# A three-helix minibinder against Fc receptor-like protein 1

Target, an Ig-like C2-type domain of human Fc receptor-like protein 1: PVADVSLETQPPGGQVMEGDRLVLICSVAMGTGDITFLWYKGAVGLNLQSKTQRSLTAEYEIPSVRESDAEQYYCVAENGYGPSPSGLVSIT

Starting binder, 90 residues: NALERRYRRDFRELLDLAEEIQNTGSKRRKKKLYRRFINRADDVLDESEEDIDDLDDDDDDDRRLRRFLKNLREVLRSNKRSAAKRLRKL

Structure prediction before any mutation:
Amino acid sequence: PVADVSLETQPPGGQVMEGDRLVLICSVAMGTGDITFLWYKGAVGLNLQSKTQRSLTAEYEIPSVRESDAEQYYCVAENGYGPSPSGLVSIT
Amino acid sequence: NALERRYRRDFRELLDLAEEIQNTGSKRRKKKLYRRFINRADDVLDESEEDIDDLDDDDDDDRRLRRFLKNLREVLRSNKRSAAKRLRKL
Repeated sequence: PVADVSLETQPPGGQVMEGDRLVLICSVAMGTGDITFLWYKGAVGLNLQSKTQRSLTAEYEIPSVRESDAEQYYCVAENGYGPSPSGLVSIT
Repeated sequence: NALERRYRRDFRELLDLAEEIQNTGSKRRKKKLYRRFINRADDVLDESEEDIDDLDDDDDDDRRLRRFLKNLREVLRSNKRSAAKRLRKL
């Protein structure tokens, strides 16, 4: 099963200006096979993107941040043994 | 770990319910679904609080479960707050 899921940002710390590029990086410390990564924006059930890869990390890009992107985010990873979430990351 | 698998199933259930809310057009059905989501999230938060108290920090599986539950609880508290806010506005 996937374990120790984390969400990080580029630029680090989640402080961006409107129009800046923002990357949400979802990582797991442990997991095998194809891993499905899902990114969620603060609202109940608003899935932004999913990707299935044979890697421990995946990226989701917001090319130009808008005021509406200033929310809390998390990601979920799974590989057939049930989903595991990251902690929350705030974008300001 | 059987307990971790149980919470992963609970989380899957909540993710599915959230998706159903997004796909529902009926205001009345959305209100019902939001209430269900909030109640289930509260149940999971209450159960996990008790389970966290019993975890052994010297056990590898329990340390892993603690980290998982920390993340899960952050997410559920946030999603519950969002769901309650949206329910009030319907």

The target site consists of a strand surface carrying Tyr40, Gln72, Tyr74 and Val76, together with the N-terminus and the loops Gly42–Leu46 and Tyr81–Leu88. Binder helices 1 and 3 make most of the contacts, and helix 2 contributes Phe37. All structures and outcomes here come from computational prediction, with no binding measured.

## Helix 3 around target Tyr74

The Asn79Leu variant is predicted to perform on par with the starting design. Binder Asn79 rests against target Val44 and hydrogen-bonds to target Tyr74. Leucine gives up that bond but adds contact with target Ala43, plausibly an even trade. The starting sequence remains the working design.

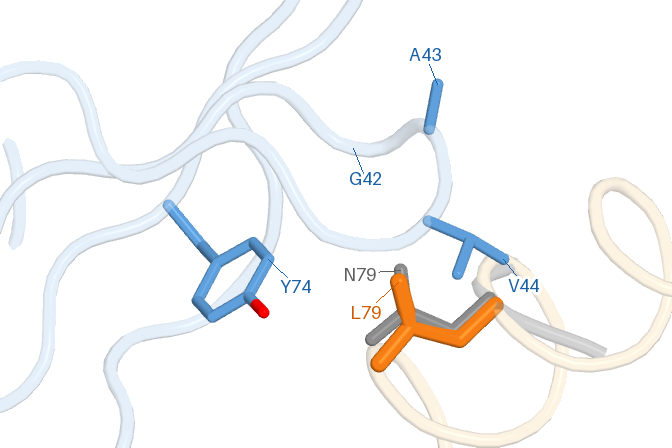
Asn79Leu, with the old side chain in gray, the new one in orange, and target Gly42, Ala43, Val44 and Tyr74 in blue. Throughout, dashed lines are the polar contacts of just the one model drawn; the text goes by what most predictions agree on, which may be fewer bonds.

After Ser78Leu, predicted binding improves. The small serine hardly reaches target Gly42, Gln72 and Leu88, whereas leucine sits against all three and target Tyr74. A larger nonpolar side chain probably fills space that serine leaves open. Leu78 enters the working design.

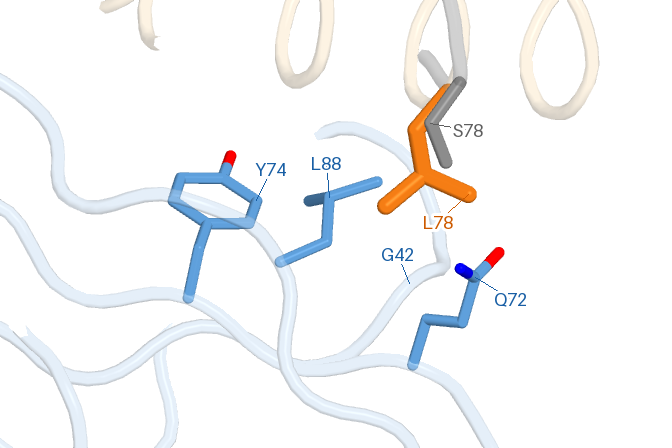
Ser78Leu among target Gly42, Gln72, Tyr74 and Leu88.

## Outlying positions and the target's Val44 loop

Lys32Arg, in binder helix 2, is predicted to leave binding as it is. Both residues are positively charged and neither makes a lasting contact with the target, so the swap has little to act on. It is not kept.

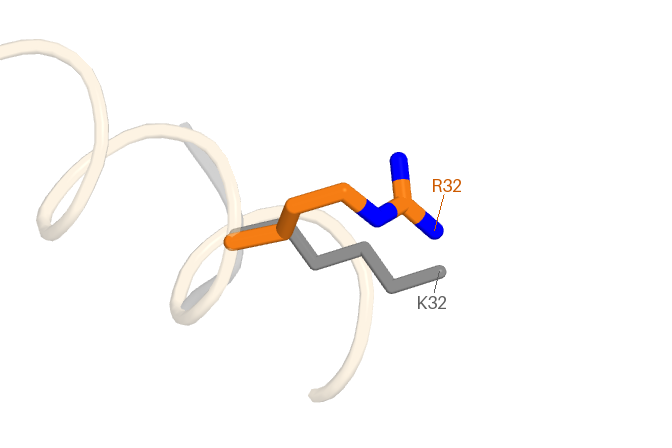
Lys32Arg, with no target residue near enough to draw.

The variant combining Glu4Leu in helix 1 with Ser82Ala in helix 3 is computed to match the working design. Binder position 4 stays off the target. Alanine loses the serine's packing against target Ala43 and Val44 and its hydrogen bond to the Val44 backbone, suggesting that these are dispensable. Neither change is retained.

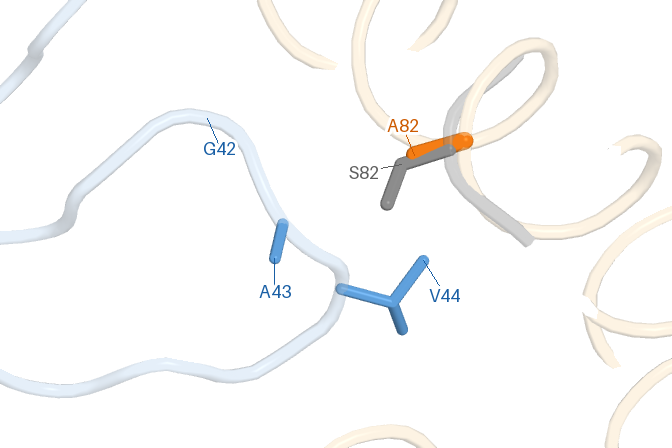
Ser82Ala beside target Gly42, Ala43 and Val44.

## The target's N-terminus and Pro83

With Arg67Pro in helix 3, modelled binding deteriorates. Binder Arg67 forms a salt bridge with target Asp4, which proline scarcely reaches. Proline also lacks the backbone NH that supports a helix, so both lost charge pairing and helix strain may contribute. Arg67 stays.

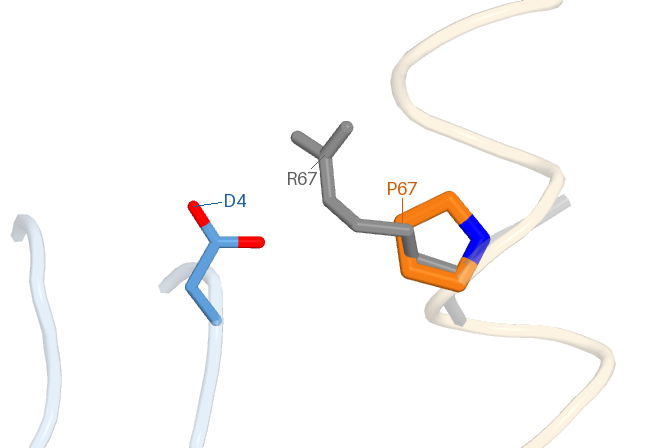
Arg67Pro next to target Asp4.

Arg8Phe in helix 1 and Ser82Val in helix 3 together weaken predicted binding. Phenylalanine lies against target Gly82 and Pro83 but cannot replace the arginine's hydrogen bonds to the backbone of target Val2 and Gly82. Valine keeps the serine's packing while losing its bond to target Val44. Since alanine appears tolerated at binder position 82, Arg8Phe is the likelier cause, though it is not isolated. Both are dropped.

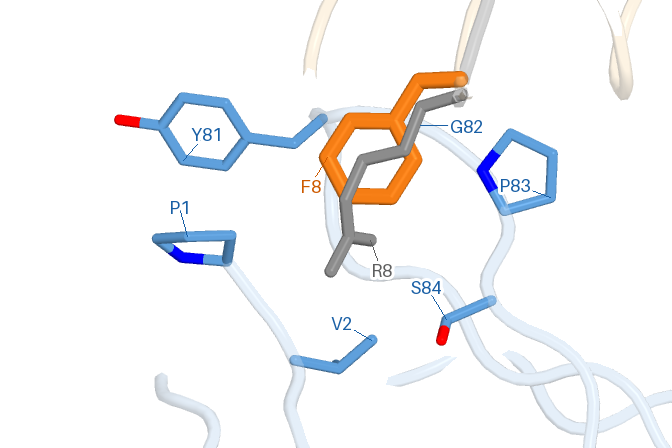
Arg8Phe near target Val2, Tyr81, Gly82 and Pro83.

The variant with Leu15Ile in helix 1 and Ala83Val in helix 3 is predicted to do worse than the working design. Isoleucine still touches target Pro83, and valine still touches target Val44, although binder Leu78 loses target Gln72. Both new residues are beta-branched, a shape that helices accommodate less readily, which may explain the decline. Neither is carried forward.

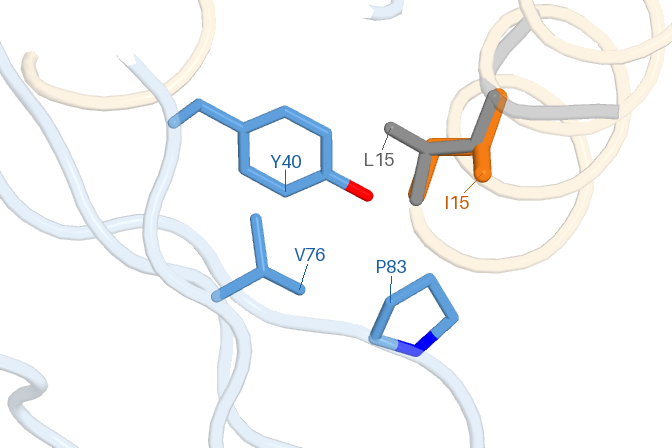
Leu15Ile with target Tyr40, Val76 and Pro83.

## Helix 3 against target Leu88

Following Glu74Leu and Leu78Thr, computed binding declines. Binder Leu74 keeps contact with target Leu88 but loses the glutamate's hydrogen bond to its backbone. The shorter, more polar Thr78 largely withdraws from the patch that leucine covers. Either loss could matter, and the second echoes the earlier comparison with serine. The working design is unchanged.

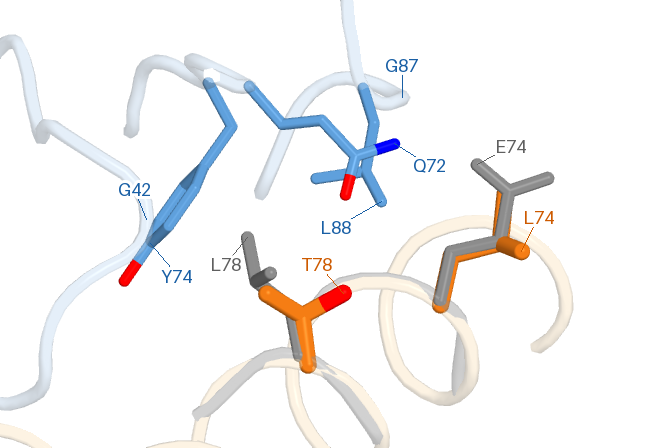
Leu78Thr and Glu74Leu facing target Gly42, Gln72, Tyr74, Gly87 and Leu88.

## Either side of target Val44

The helix 1 changes Glu4Asp and Ala18Gly together strengthen predicted binding. Binder position 4 has no stable target contact before or after, and position 18 only grazes target Val44 and Gly45 in either form. The contacts do not explain the gain, and neither change can be credited alone. Both join Leu78 in the working design.

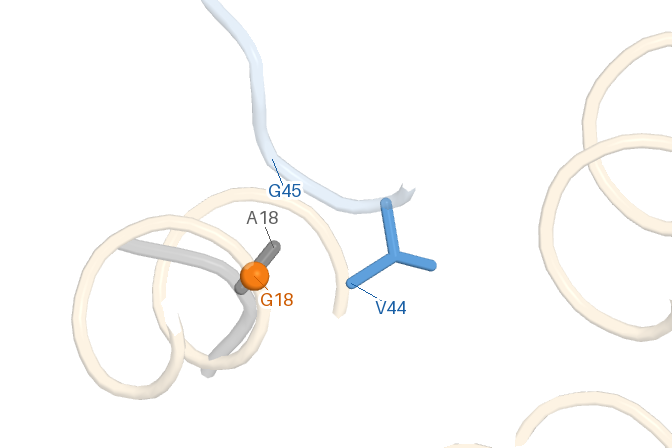
Ala18Gly near target Val44 and Gly45.

The helix 3 variant Asn79Tyr is modelled as performing worse than the working design. Tyrosine keeps a hydrogen bond to target Tyr74 and packs against it, but leaves target Val44. Nearby, binder Leu78 loses target Gln72 and binder Ser82 loses its backbone bond. Despite new contacts elsewhere, the bulky ring may disturb its neighbours. Asn79 stays.

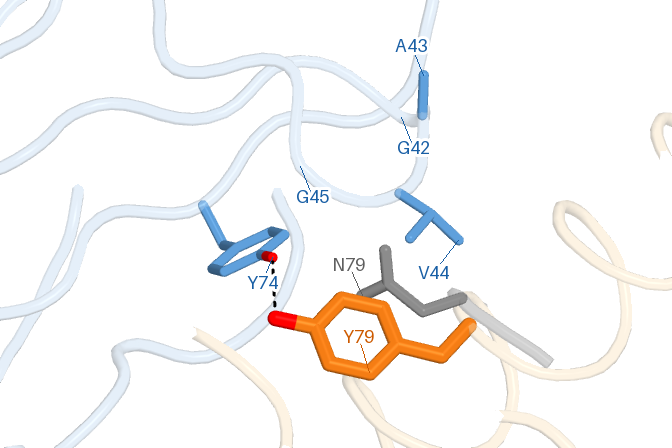
Asn79Tyr beside target Tyr74 and Gly42–Gly45.

After Asp60Ala and Ser82Glu, both in helix 3, predicted binding remains comparable. Binder position 60 does not engage the target. Glu82 exchanges the serine's bond to target Val44 for contact with target Gly42, which binder Leu78 loses, so contacts appear mainly to be redistributed. The pair is not adopted.

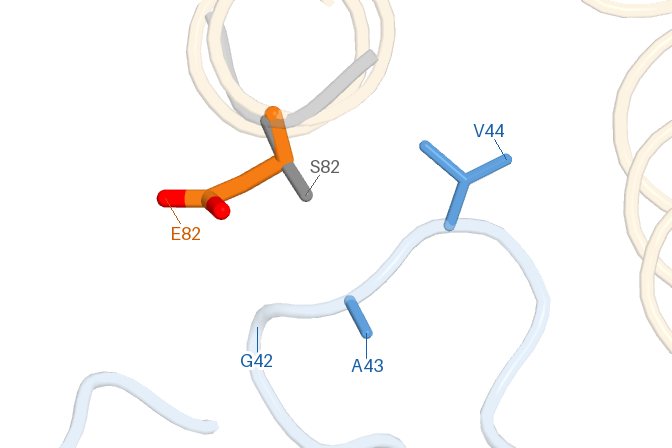
Ser82Glu alongside target Gly42, Ala43 and Val44.

Asn79Leu, now in a binder carrying Asp4, Gly18 and Leu78, again leaves computed binding about the same. Leucine touches target Ala43, Val44 and Tyr74, while the hydrogen bonds from binder positions 79 and 82 disappear. Added nonpolar contact seems to offset the losses without exceeding them, and the change is not kept.

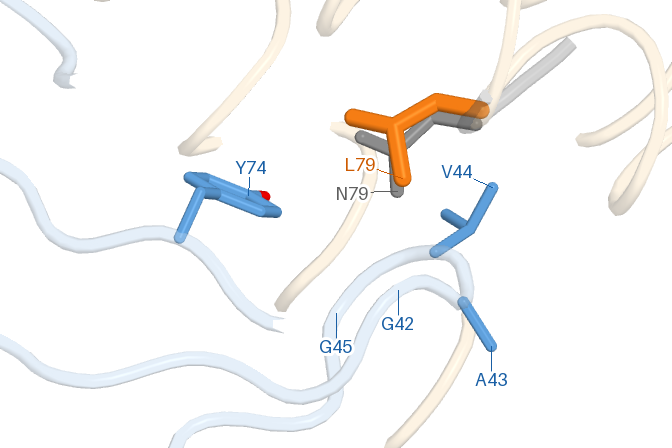
Asn79Leu with target Tyr74 and Gly42–Gly45.

## The surface around target Pro83 and Pro85

The variant pairing Phe11Asp in helix 1 with Arg67Ile in helix 3 is predicted to perform far worse than the working design. Binder Phe11 covers target Val76, Pro83 and Pro85, whereas aspartate reaches only Pro83 and brings a charge to a nonpolar surface. Isoleucine also removes the salt bridge to target Asp4. Both losses probably count, in unknown proportions, and the pair is discarded.

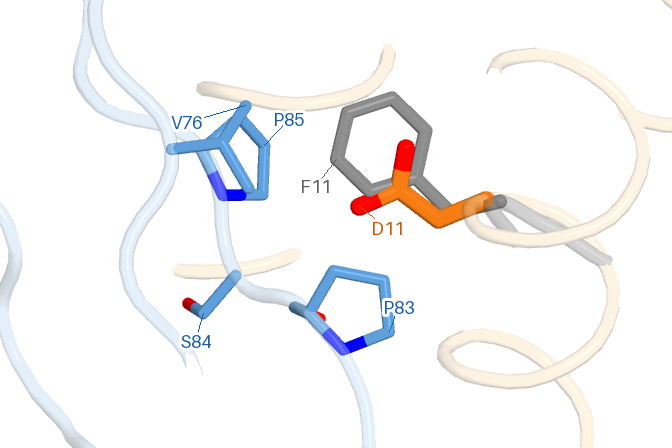
Phe11Asp over target Val76, Pro83, Ser84 and Pro85.

With Arg8Phe and Phe11Ile, modelled binding worsens. Binder position 8 again loses its bonds to the target backbone, despite packing against target Tyr81, Gly82 and Pro83. Binder Ile11 retains target Pro83 but misses Val76 and Pro85, suggesting that reach matters here as well as hydrophobicity. The two effects cannot be separated, and neither change is kept.

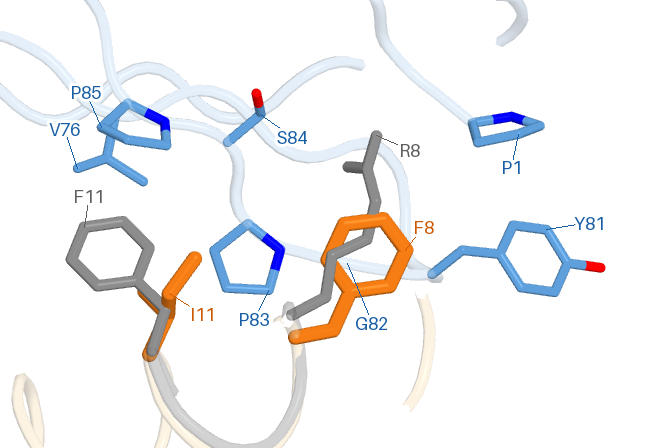
Arg8Phe and Phe11Ile near target Pro1, Val76 and Tyr81–Pro85.

## The rim at target Gly42–Leu46

Ile21Met in helix 1 and Ala83Tyr in helix 3 are together predicted to weaken binding. Methionine loses the isoleucine's marginal contact with target Val44. Tyrosine gains packing against target Ala43 and Val44 and a hydrogen bond to the target Gly45 backbone, while binder Ser82 loses its bond. These contacts do not clearly explain the decline, but they show that adding interactions need not help. Both changes are set aside.

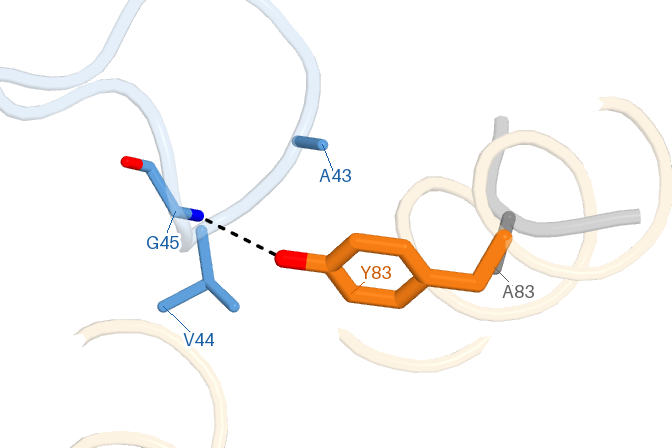
Ala83Tyr against target Ala43, Val44 and Gly45.

The variant with Phe37Val in helix 2 and Ser82Glu is computed to be level with the working design. The smaller valine still reaches target Val44, so an aromatic ring may be unnecessary there. Binder Glu82 again takes over contact with target Gly42 from binder Leu78. Neither change is adopted.

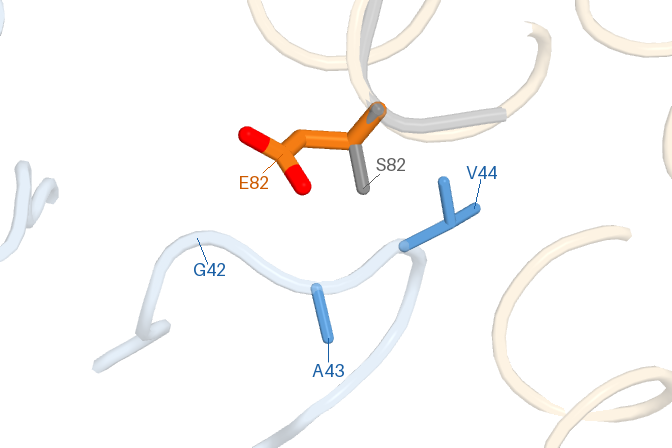
Ser82Glu near target Gly42, Ala43 and Val44.

After Ser82Glu alone, predicted binding stays comparable. The same exchange appears, with the backbone bond to target Val44 lost and contact with target Gly42 gained. This isolates the glutamate as roughly neutral and suggests that Asp60Ala and Phe37Val also have little effect. Ser82 stays.

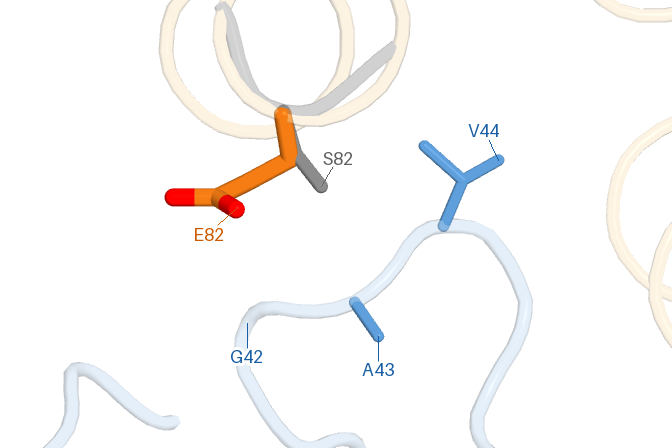
Ser82Glu and the target loop residues Gly42, Ala43 and Val44.

## The whole interface

The best design carries Glu4Asp, Ala18Gly and Ser78Leu and is predicted to bind better than the start, with a confidently modelled interface.

Final binder: NALDRRYRRDFRELLDLGEEIQNTGSKRRKKKLYRRFINRADDVLDESEEDIDDLDDDDDDDRRLRRFLKNLREVLRLNKRSAAKRLRKL

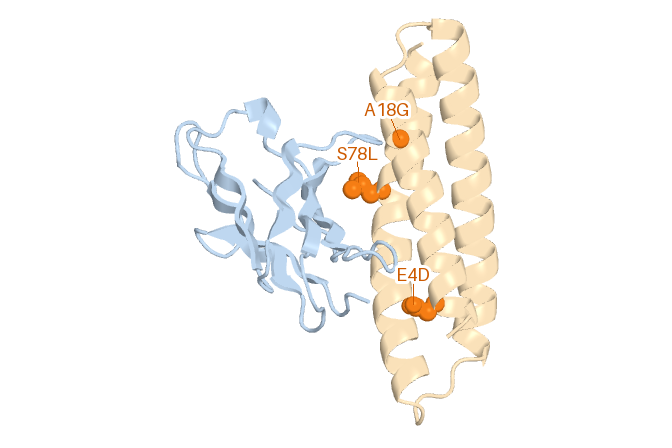
The final complex, with the target in pale blue, the binder in pale orange and side chains that differ from the start as orange spheres.

The predictions favor nonpolar coverage of two target patches. Leucine at binder position 78 spans target Gly42, Gln72, Tyr74 and Leu88 and has the clearest support. A large aromatic residue at binder position 11 covers target Val76, Pro83 and Pro85, flanked by binder Leu15, Phe68 and Leu72, although its evidence comes from paired changes.

Around these patches, the predictions favor keeping binder Arg67 opposite target Asp4 and, less certainly, binder Arg8 and Glu74 as partners for the target backbone. Binder position 79 accepts asparagine or leucine, and position 82 accepts serine, glutamate and apparently alanine. Binder Asp4 and Gly18 are favored as a pair, for unclear reasons.

The modelled outcomes argue against short polar residues at binder position 78, proline at 67 and tyrosine at 79. Paired changes also caution against a charged or smaller residue at 11, beta-branching at 15 and added bulk at 83.